# Shaping a minibinder for a Pseudomonas colicin D immunity domain protein

Target, a colicin D immunity protein domain-containing protein from Pseudomonas: MDETISSYMILIKGYLAGAYSLERFSELYFELFKNEQSPLFEEAYGILDKLFGDLDAFTTNERLLQSDPDYYLGAEQVRHCIWCAYEALKGC

Starting binder, 66 residues: SLKEYLEEQIDIATDEYWEAKRRAEGMIIYGSGASPEEIEEAFDVKHAALRNFRGIPLAYQRLLLA

In silico complex, binder last:
């Protein structure tokens, strides 16, 4: 188990256990990912970068969702993305 | 150092992206009265800033692995 990935796994597990809102999770995740200073295994980086993009596309605003429905993600879709990232990181 | 330079560029690019994102999306969220062309231009700026931001962390990772 890679020590670098442990911080992301702890953060994601906390969200899945209901410890904080999706919005707070996104803030914490963005800070963790943008400040990553350790070399990451290539597969792990890809998983984390994809989750960044999914969280970045999340909105609760109906005007945004309508404006580009192929781009913006709703809460249920993003929760699924978080779960998928968690499962993918376990395989690392 | 190149490492420190890239770290600073990540911070700069992040701030620029989130400002551009807030501006572009705000035109839709708040119904600013902006023309379709003004909205399109704002999203072009957002997308260019996003491409810049995503490229720098990737370069940083490659440096760390070298």
């Amino acid at each position: 188990m890679d020590e670098t990935i442990s911080s992301y796994m702890i953060l994601i597990k906390g969200y899945l256990a209901g410890a904080y809102s999706l919005e707070r999770f996104s803030e914490l995740y963005f800070e963790l990912f943008k400040n990553e200073q350790s070399p990451l295994f290539e597969e792990a980086y890809g998983i984390l970068d994809k989750l960044f993009g999914d969280l970045d596309a999340f909105t609760t605003n109906e005007r945004l969702l309508q404006s580009d429905p192929d781009y913006y993600l709703g809460a249920e879709q993003v929760r699924h993305c978080i779960w998928c990232a968690y499962e993918a990181l376990k395989g690392c | 150092s190149l490492k420190e330079y890239l770290e600073e560029q990540i911070d700069i690019a992040t701030d620029e992206y989130w400002e551009a994102k807030r501006r572009a999306e705000g035109m839709i969220i708040y119904g600013s009265g902006a023309s379709p062309e003004e909205i399109e231009e704002a999203f072009d700026v957002k997308h260019a800033a996003l491409r810049n931001f995503r490229g720098i962390p990737l370069a940083y990772q490659r440096l760390l692995l070298a």

The site includes an aromatic patch (target Phe30, Phe33 and Phe52) with charged neighbors (target Lys34, Asp49 and Asp56). On one side lie target Leu64, Tyr71 and Tyr72; on the other, the target loop from Glu36 to Leu40 leads toward Glu42 and Tyr45. The binder meets this surface with two helices.

All structures and binding effects described here are computed, not measured. Each mutant is made from, and compared with, the best design so far.

## The tyrosine edge and the central patch

What does E25R do on helix 1? It is predicted to diminish binding sharply. Binder Glu25 rests against target Leu64 and hydrogen-bonds to target Tyr72. Arginine is longer, reverses the charge and cannot accept that bond, which may explain the loss, although the mutant cannot be placed reliably on the target.

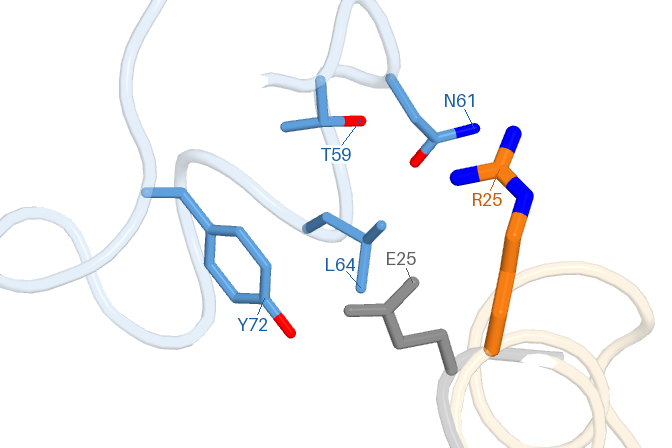
E25R overlaid on the earlier design's pose near target Leu64 and Tyr72, with the old side chain gray, the new one orange and target residues blue. These views use one predicted model apiece and draw its polar contacts as dashes; only those that persist from model to model count as bonds in the text.

How do K46W and L65A fare on helix 2? Together they are predicted to diminish binding. Binder Lys46 only grazes target Tyr71 and Tyr72, while binder Leu65 leans on target Pro39. The mutant's position is uncertain, so crowding by tryptophan and lost packing from alanine both remain possible causes.

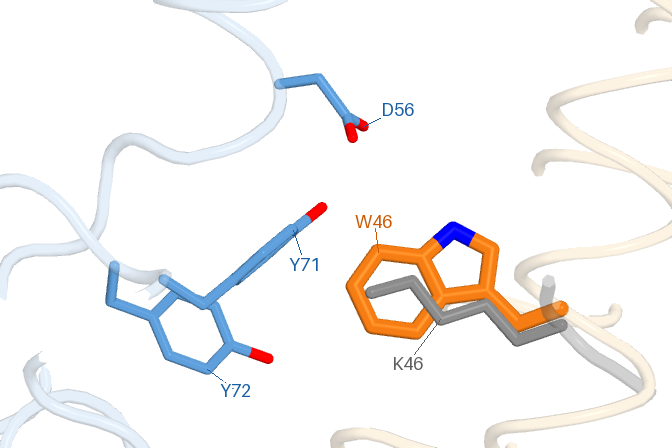
K46W beside target Asp56, Tyr71 and Tyr72.

What follows from L50I on helix 2? This substitution is predicted to boost binding. Leucine makes only glancing contact with target Phe52 and Asp56, whereas isoleucine settles against both, perhaps because it branches closer to the backbone. Binder Ile10 also gains contact with target Lys34. L50I is carried forward.

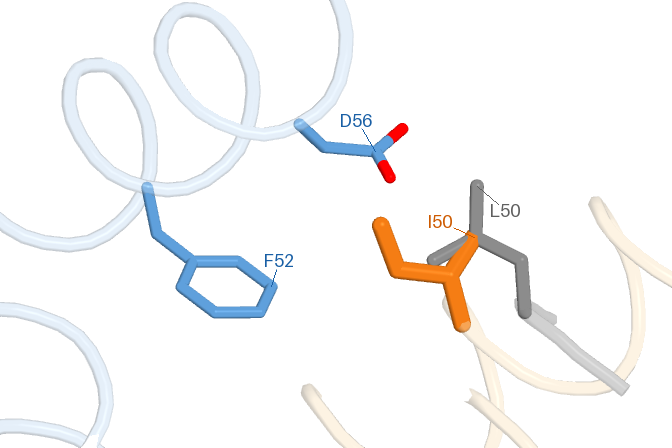
L50I beside target Phe52 and Asp56.

What about T14S on helix 1 with L58R on helix 2? The pair is predicted to boost binding. Binder Arg58 keeps leucine's contact with target Tyr45 and adds a salt bridge to target Glu42 and a hydrogen bond to the target Leu40 backbone. Binder Ser14, like threonine, touches the target only lightly. Elsewhere, binder Asp11 gains a salt bridge to target Lys34, and binder Pro57 leaves target Tyr45. Arginine's reach and charge offer a plausible explanation, but neither substitution is tested alone. Both are kept.

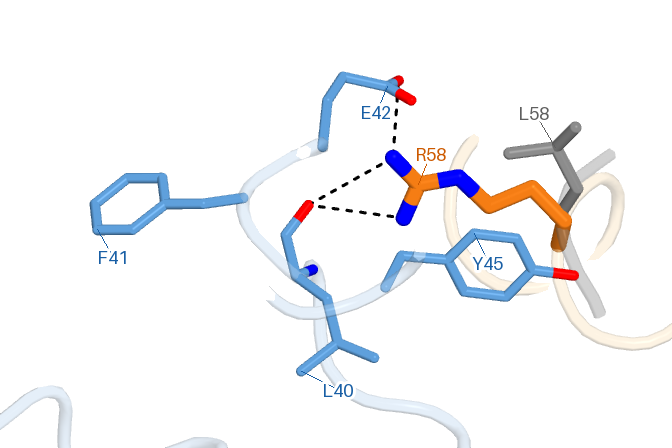
L58R with target Leu40, Glu42 and Tyr45.

What happens when D11E and E25D swap acids on helix 1? They are predicted to diminish binding greatly. Binder Glu11 retains the salt bridge to target Lys34. The shorter Asp25 still hydrogen-bonds to target Tyr72 but no longer nestles against it, and binder Ile50 loses its packing with target Phe52 and Asp56. Side-chain length appears to matter even with charge preserved.

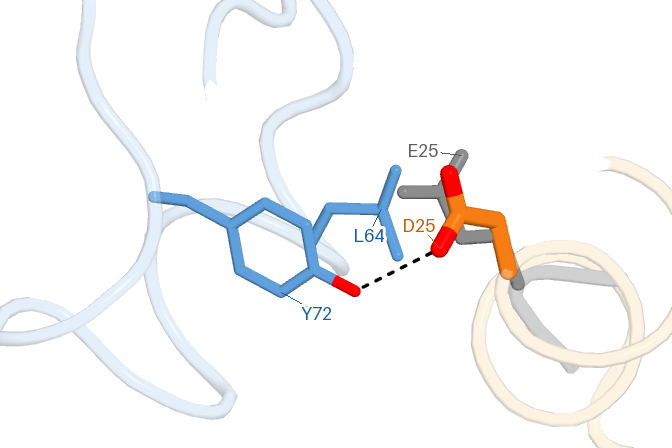
E25D beside target Leu64 and Tyr72.

## The loop around target Pro39

How does helix 2 respond to F53Q and Q61R? This mutant is predicted to diminish binding. Binder Phe53 lies against target Phe30, Phe33, Lys34 and Phe52, and glutamine gives up most of that contact. Binder Gln61 meets target Ser38; arginine also reaches target Pro39 and Leu40, bonding to the latter's backbone. Losing a ring from the aromatic patch is probably costly, though either substitution could contribute.

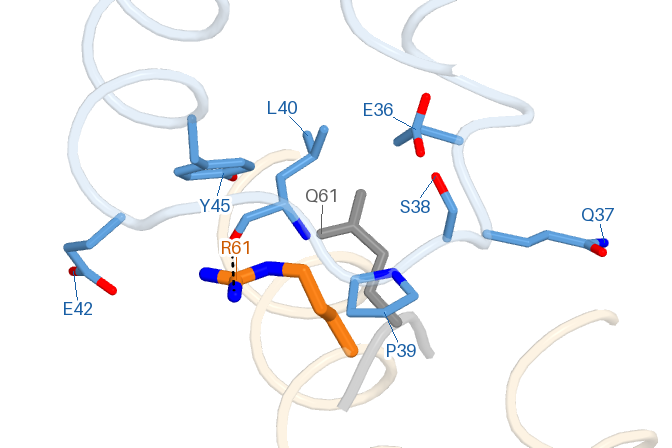
Q61R along the target loop from Glu36 to Leu40.

And Q61E on its own? It is predicted to diminish binding. Glutamate keeps the contact with target Ser38, reaches target Pro39 and hydrogen-bonds to the target Leu40 backbone, so the contacts do not explain the result. One possibility is that a negative charge sits poorly near target Glu36 and Glu42.

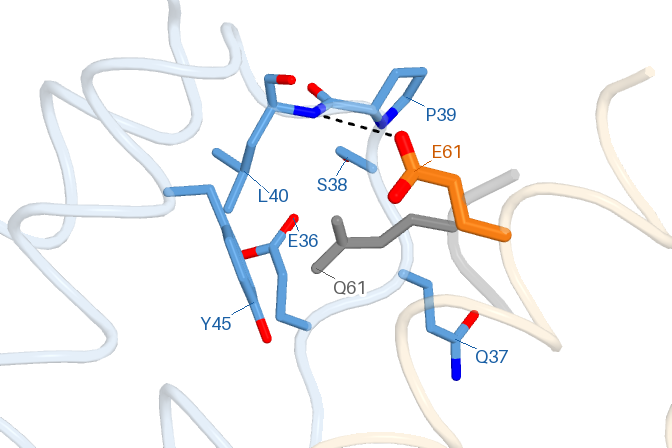
Q61E with target Glu36, Ser38, Pro39 and Leu40.

What do Q61Y and L64V do near the end of helix 2? They are predicted to diminish binding. Binder Tyr61 spreads across target Ser38, Pro39 and Leu40 and bonds to the loop's backbone. However, binder Leu64 touches target Gln37, while the shorter valine finds no lasting partner, and binder His47 loses target Tyr71. These losses may outweigh the added loop contact.

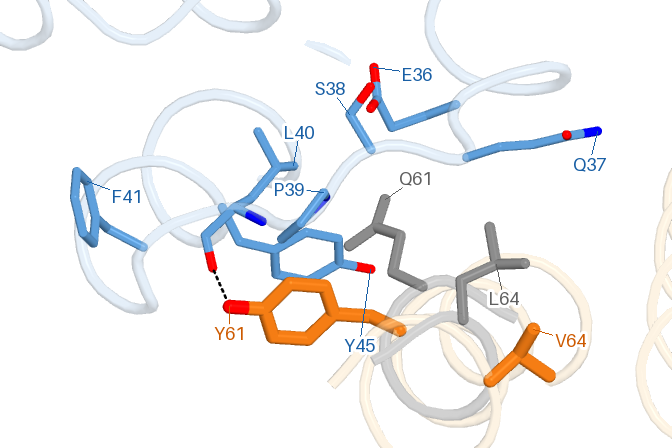
Q61Y and L64V near target Gln37, Ser38, Pro39 and Leu40.

## Target Leu64 and the acidic residues

What comes of K3H and E25V on helix 1? The combination is predicted to diminish binding steeply. Binder position 3 just brushes target Gln37 with either side chain. Binder Val25 keeps contact with target Leu64 but loses both the packing and the hydrogen bond with target Tyr72, suggesting that a small hydrophobic group is not enough here.

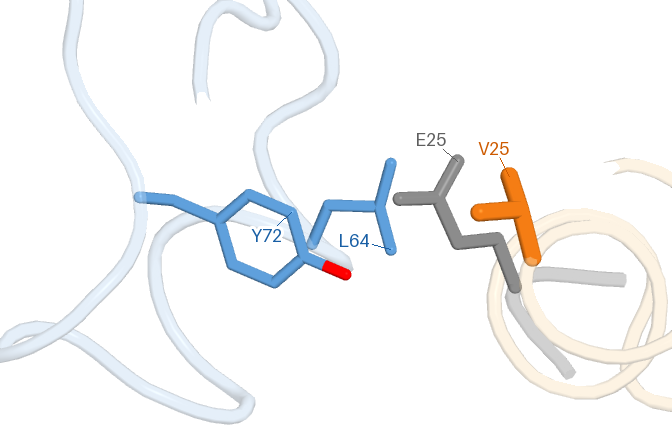
E25V beside target Leu64 and Tyr72.

What if E25R is paired with R62K on helix 2? This mutant is also predicted to diminish binding sharply, and its placement is unreliable. It replaces both the glutamate that bonds to target Tyr72 and an arginine that forms a salt bridge with target Glu42. E25R alone fares similarly in the starting design, so it may account for the loss.

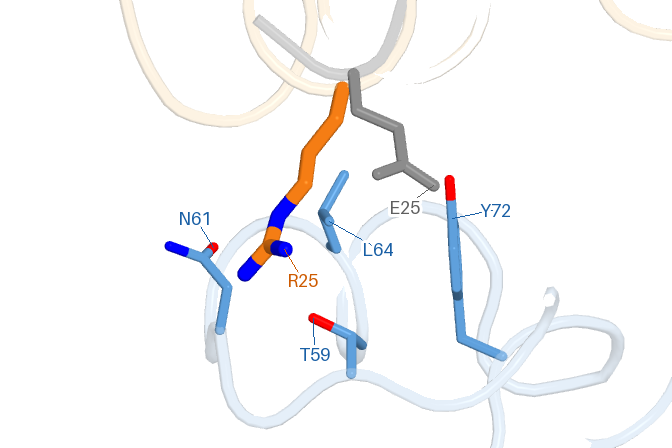
E25R overlaid on the earlier design's pose near target Thr59, Asn61, Leu64 and Tyr72.

How about I29D on helix 1 with R54Y on helix 2? They are predicted to diminish binding severely. Binder Ile29 sits against target Asn61 and Leu64, while binder Arg54 forms a salt bridge with target Asp49 and lies along target Phe52. No dependable model of the new complex emerges. Putting charge into a hydrophobic contact and removing a salt bridge could each be damaging.

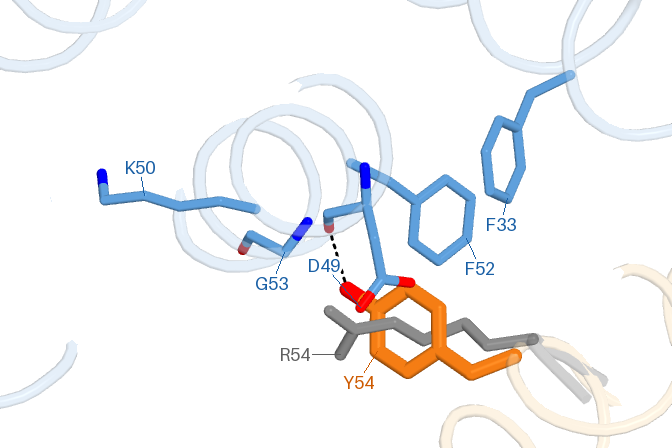
R54Y with target Phe33, Asp49 and Phe52.

Where do Y17R on helix 1 and R58W on helix 2 lead? The pair is predicted to diminish binding. Binder Arg17 trades tyrosine's hydrogen bond to target Asp56 for a salt bridge but loses target Phe30. Binder Lys46 meanwhile loses its own salt bridge to that aspartate, perhaps through competition. Binder Trp58 stays on target Tyr45 but has no charge to pair with target Glu42.

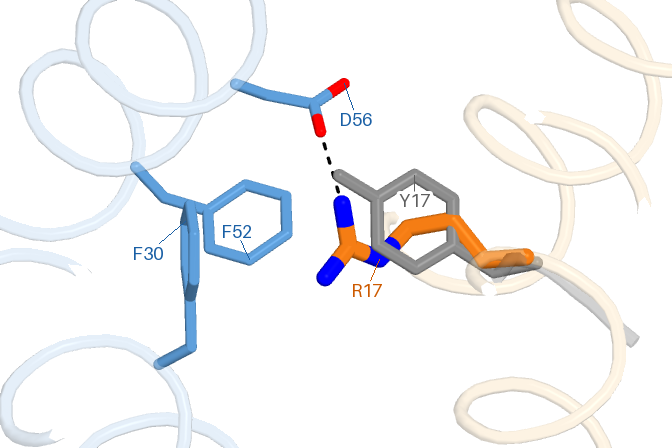
Y17R with target Phe30, Phe52 and Asp56.

## Across the site, from target Pro39 to Tyr71

What is the effect of I10A on helix 1 and Q61M on helix 2? These substitutions are predicted to diminish binding. Alanine keeps little of isoleucine's contact with target Lys34, and methionine leaves target Ser38 to skim target Pro39. Binder Tyr17 and Phe53 also lose target Phe30, which suggests a generally looser fit.

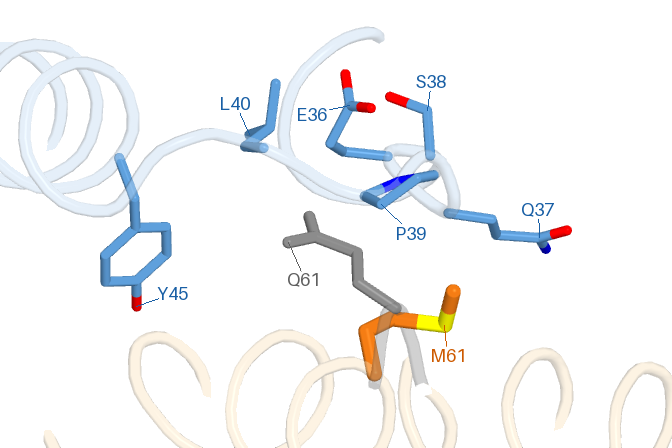
Q61M near target Ser38, Pro39, Leu40 and Tyr45.

What do F43V and L65S bring to helix 2? They are predicted to diminish binding. Valine loses phenylalanine's faint contact with target Tyr72, and serine hardly reaches target Pro39, where leucine sits snugly. Binder Glu25 also parts from target Tyr72, and binder Ile28 from target Arg63, so the smaller side chains may unsettle contacts beyond their own.

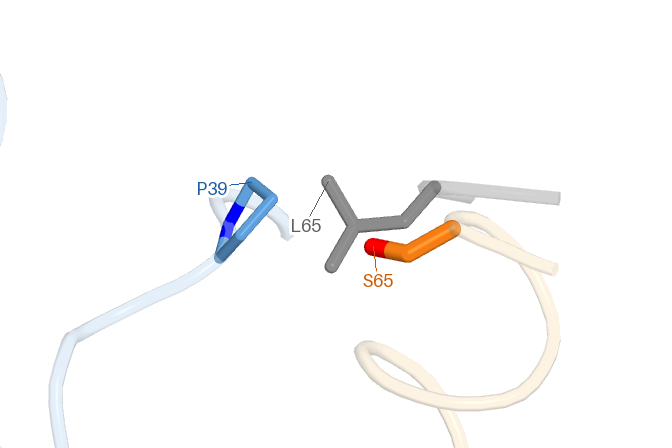
L65S beside target Pro39.

How do K46Y and P57V play out on helix 2? This mutant is predicted to boost binding strongly. Binder Tyr46 replaces lysine's salt bridge to target Asp56 with a hydrogen bond and close packing, while still bonding to target Tyr71. Binder Val57 fits against target Phe33, which proline only brushes, and removing proline may also steady the helix. Binder Gln61 gains a bond to the target Leu40 backbone, although binder Ile10 loses target Lys34 and binder Arg62 loses target Glu42. The credit cannot be divided, and both substitutions are carried forward.

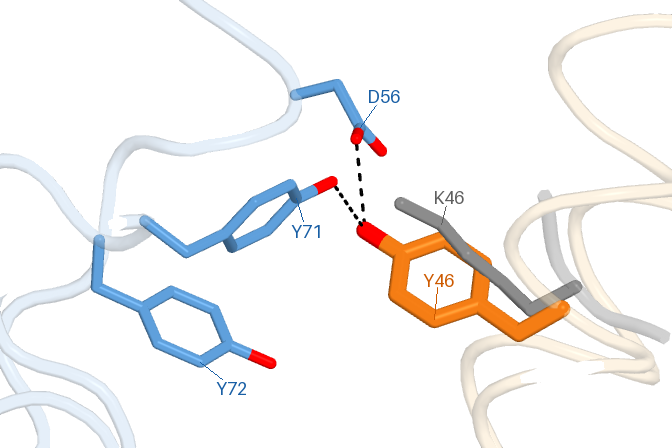
K46Y with target Asp56, Tyr71 and Tyr72.

What does H47Y do, one position along helix 2? It is predicted to leave binding essentially unchanged. Either ring rests on target Tyr71, and added packing between binder Tyr46 and that residue brings no clear benefit. The best design so far keeps His47.

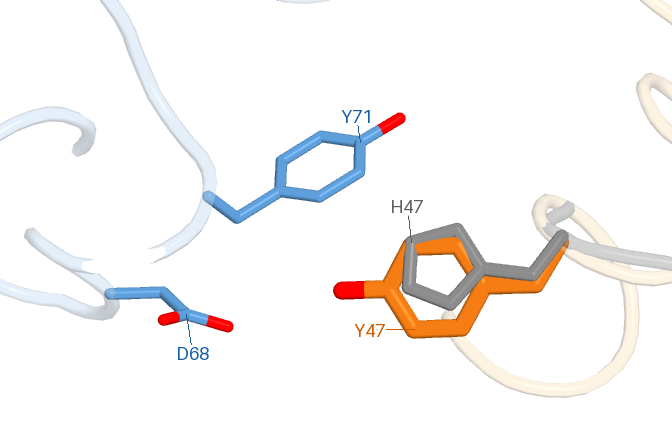
H47Y beside target Asp68 and Tyr71.

What results from Q61L and L65F on helix 2? They are predicted to diminish binding greatly. Binder Gln61 now hydrogen-bonds to the backbone of target Ser38 and Leu40; leucine keeps contact with target Tyr45 but cannot make these bonds. Binder Phe65 extends beyond target Pro39 to target Leu40 and Phe41. Extra hydrophobic contact seems a poor exchange for bonds to the loop.

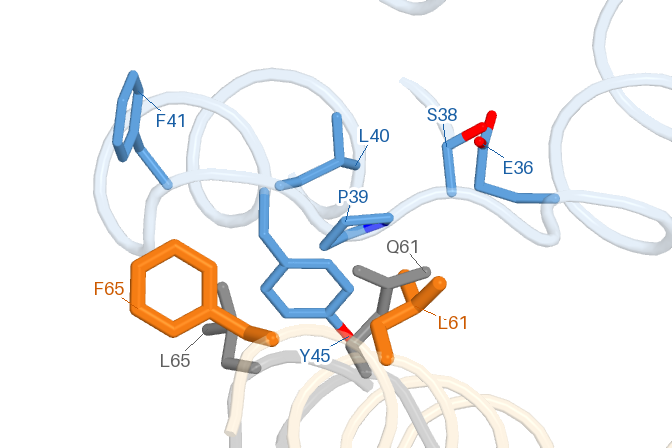
Q61L and L65F with target Ser38, Pro39, Leu40, Phe41 and Tyr45.

And K21H on helix 1 with R58Y on helix 2? The pair is predicted to diminish binding sharply. Binder Lys21 and Arg58 form salt bridges with target Asp56 and Glu42, respectively. Largely neutral rings would probably forfeit both, but the mutant's placement is too uncertain to show its contacts.

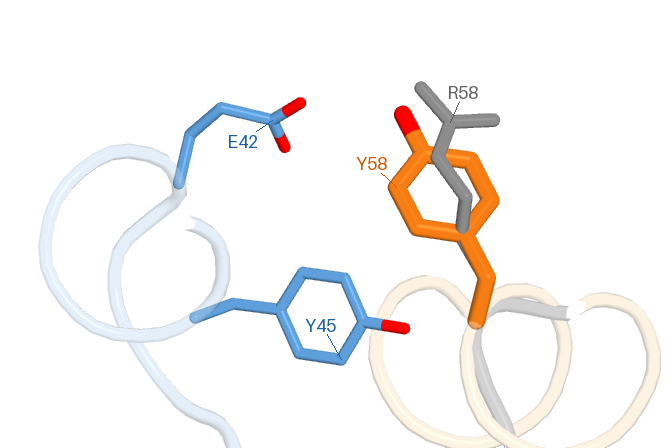
R58Y overlaid on the earlier design's pose near target Glu42 and Tyr45.

## The whole interface

The best design overall carries T14S, K46Y, L50I, P57V and L58R, which together are predicted to boost binding greatly over the start.

Final sequence: SLKEYLEEQIDIASDEYWEAKRRAEGMIIYGSGASPEEIEEAFDVYHAAIRNFRGIVRAYQRLLLA

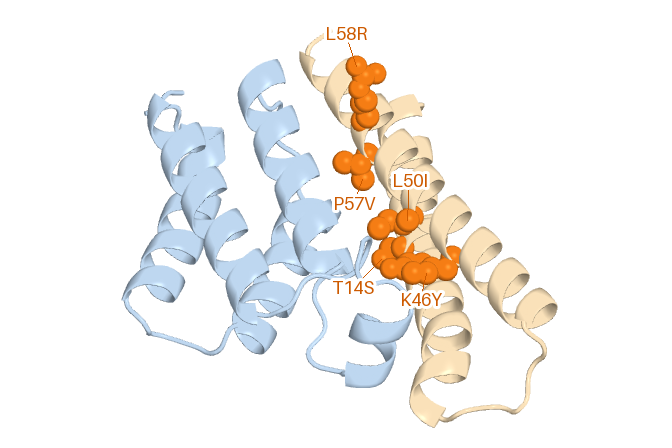
The final complex, with the target pale blue, the binder pale orange and side chains that differ from the start shown as orange spheres.

At the center, the predictions favor hydrophobic cover for the target's phenylalanines, supplied by binder Tyr17, Trp18, Ile50, Phe53 and Val57. Around them they favor complementary charges: binder Asp11, Lys21, Arg54 and Arg58 pair with target Lys34, Asp56, Asp49 and Glu42, respectively.

At the tyrosine edge, the favored binder has glutamate at 25, a hydrogen-bonding tyrosine at 46, histidine or tyrosine at 47, and isoleucines at 28 and 29 against target Leu64. At the loop, it has glutamine at 61 to bond with the target backbone, and leucines at 64 and 65.

The predictions argue most directly against arginine at binder position 25 and glutamate at 61. Paired substitutions also suggest avoiding the other replacements tried at those positions, smaller residues at 64 and 65, and rings in place of the positive side chains at 21, 54 and 58.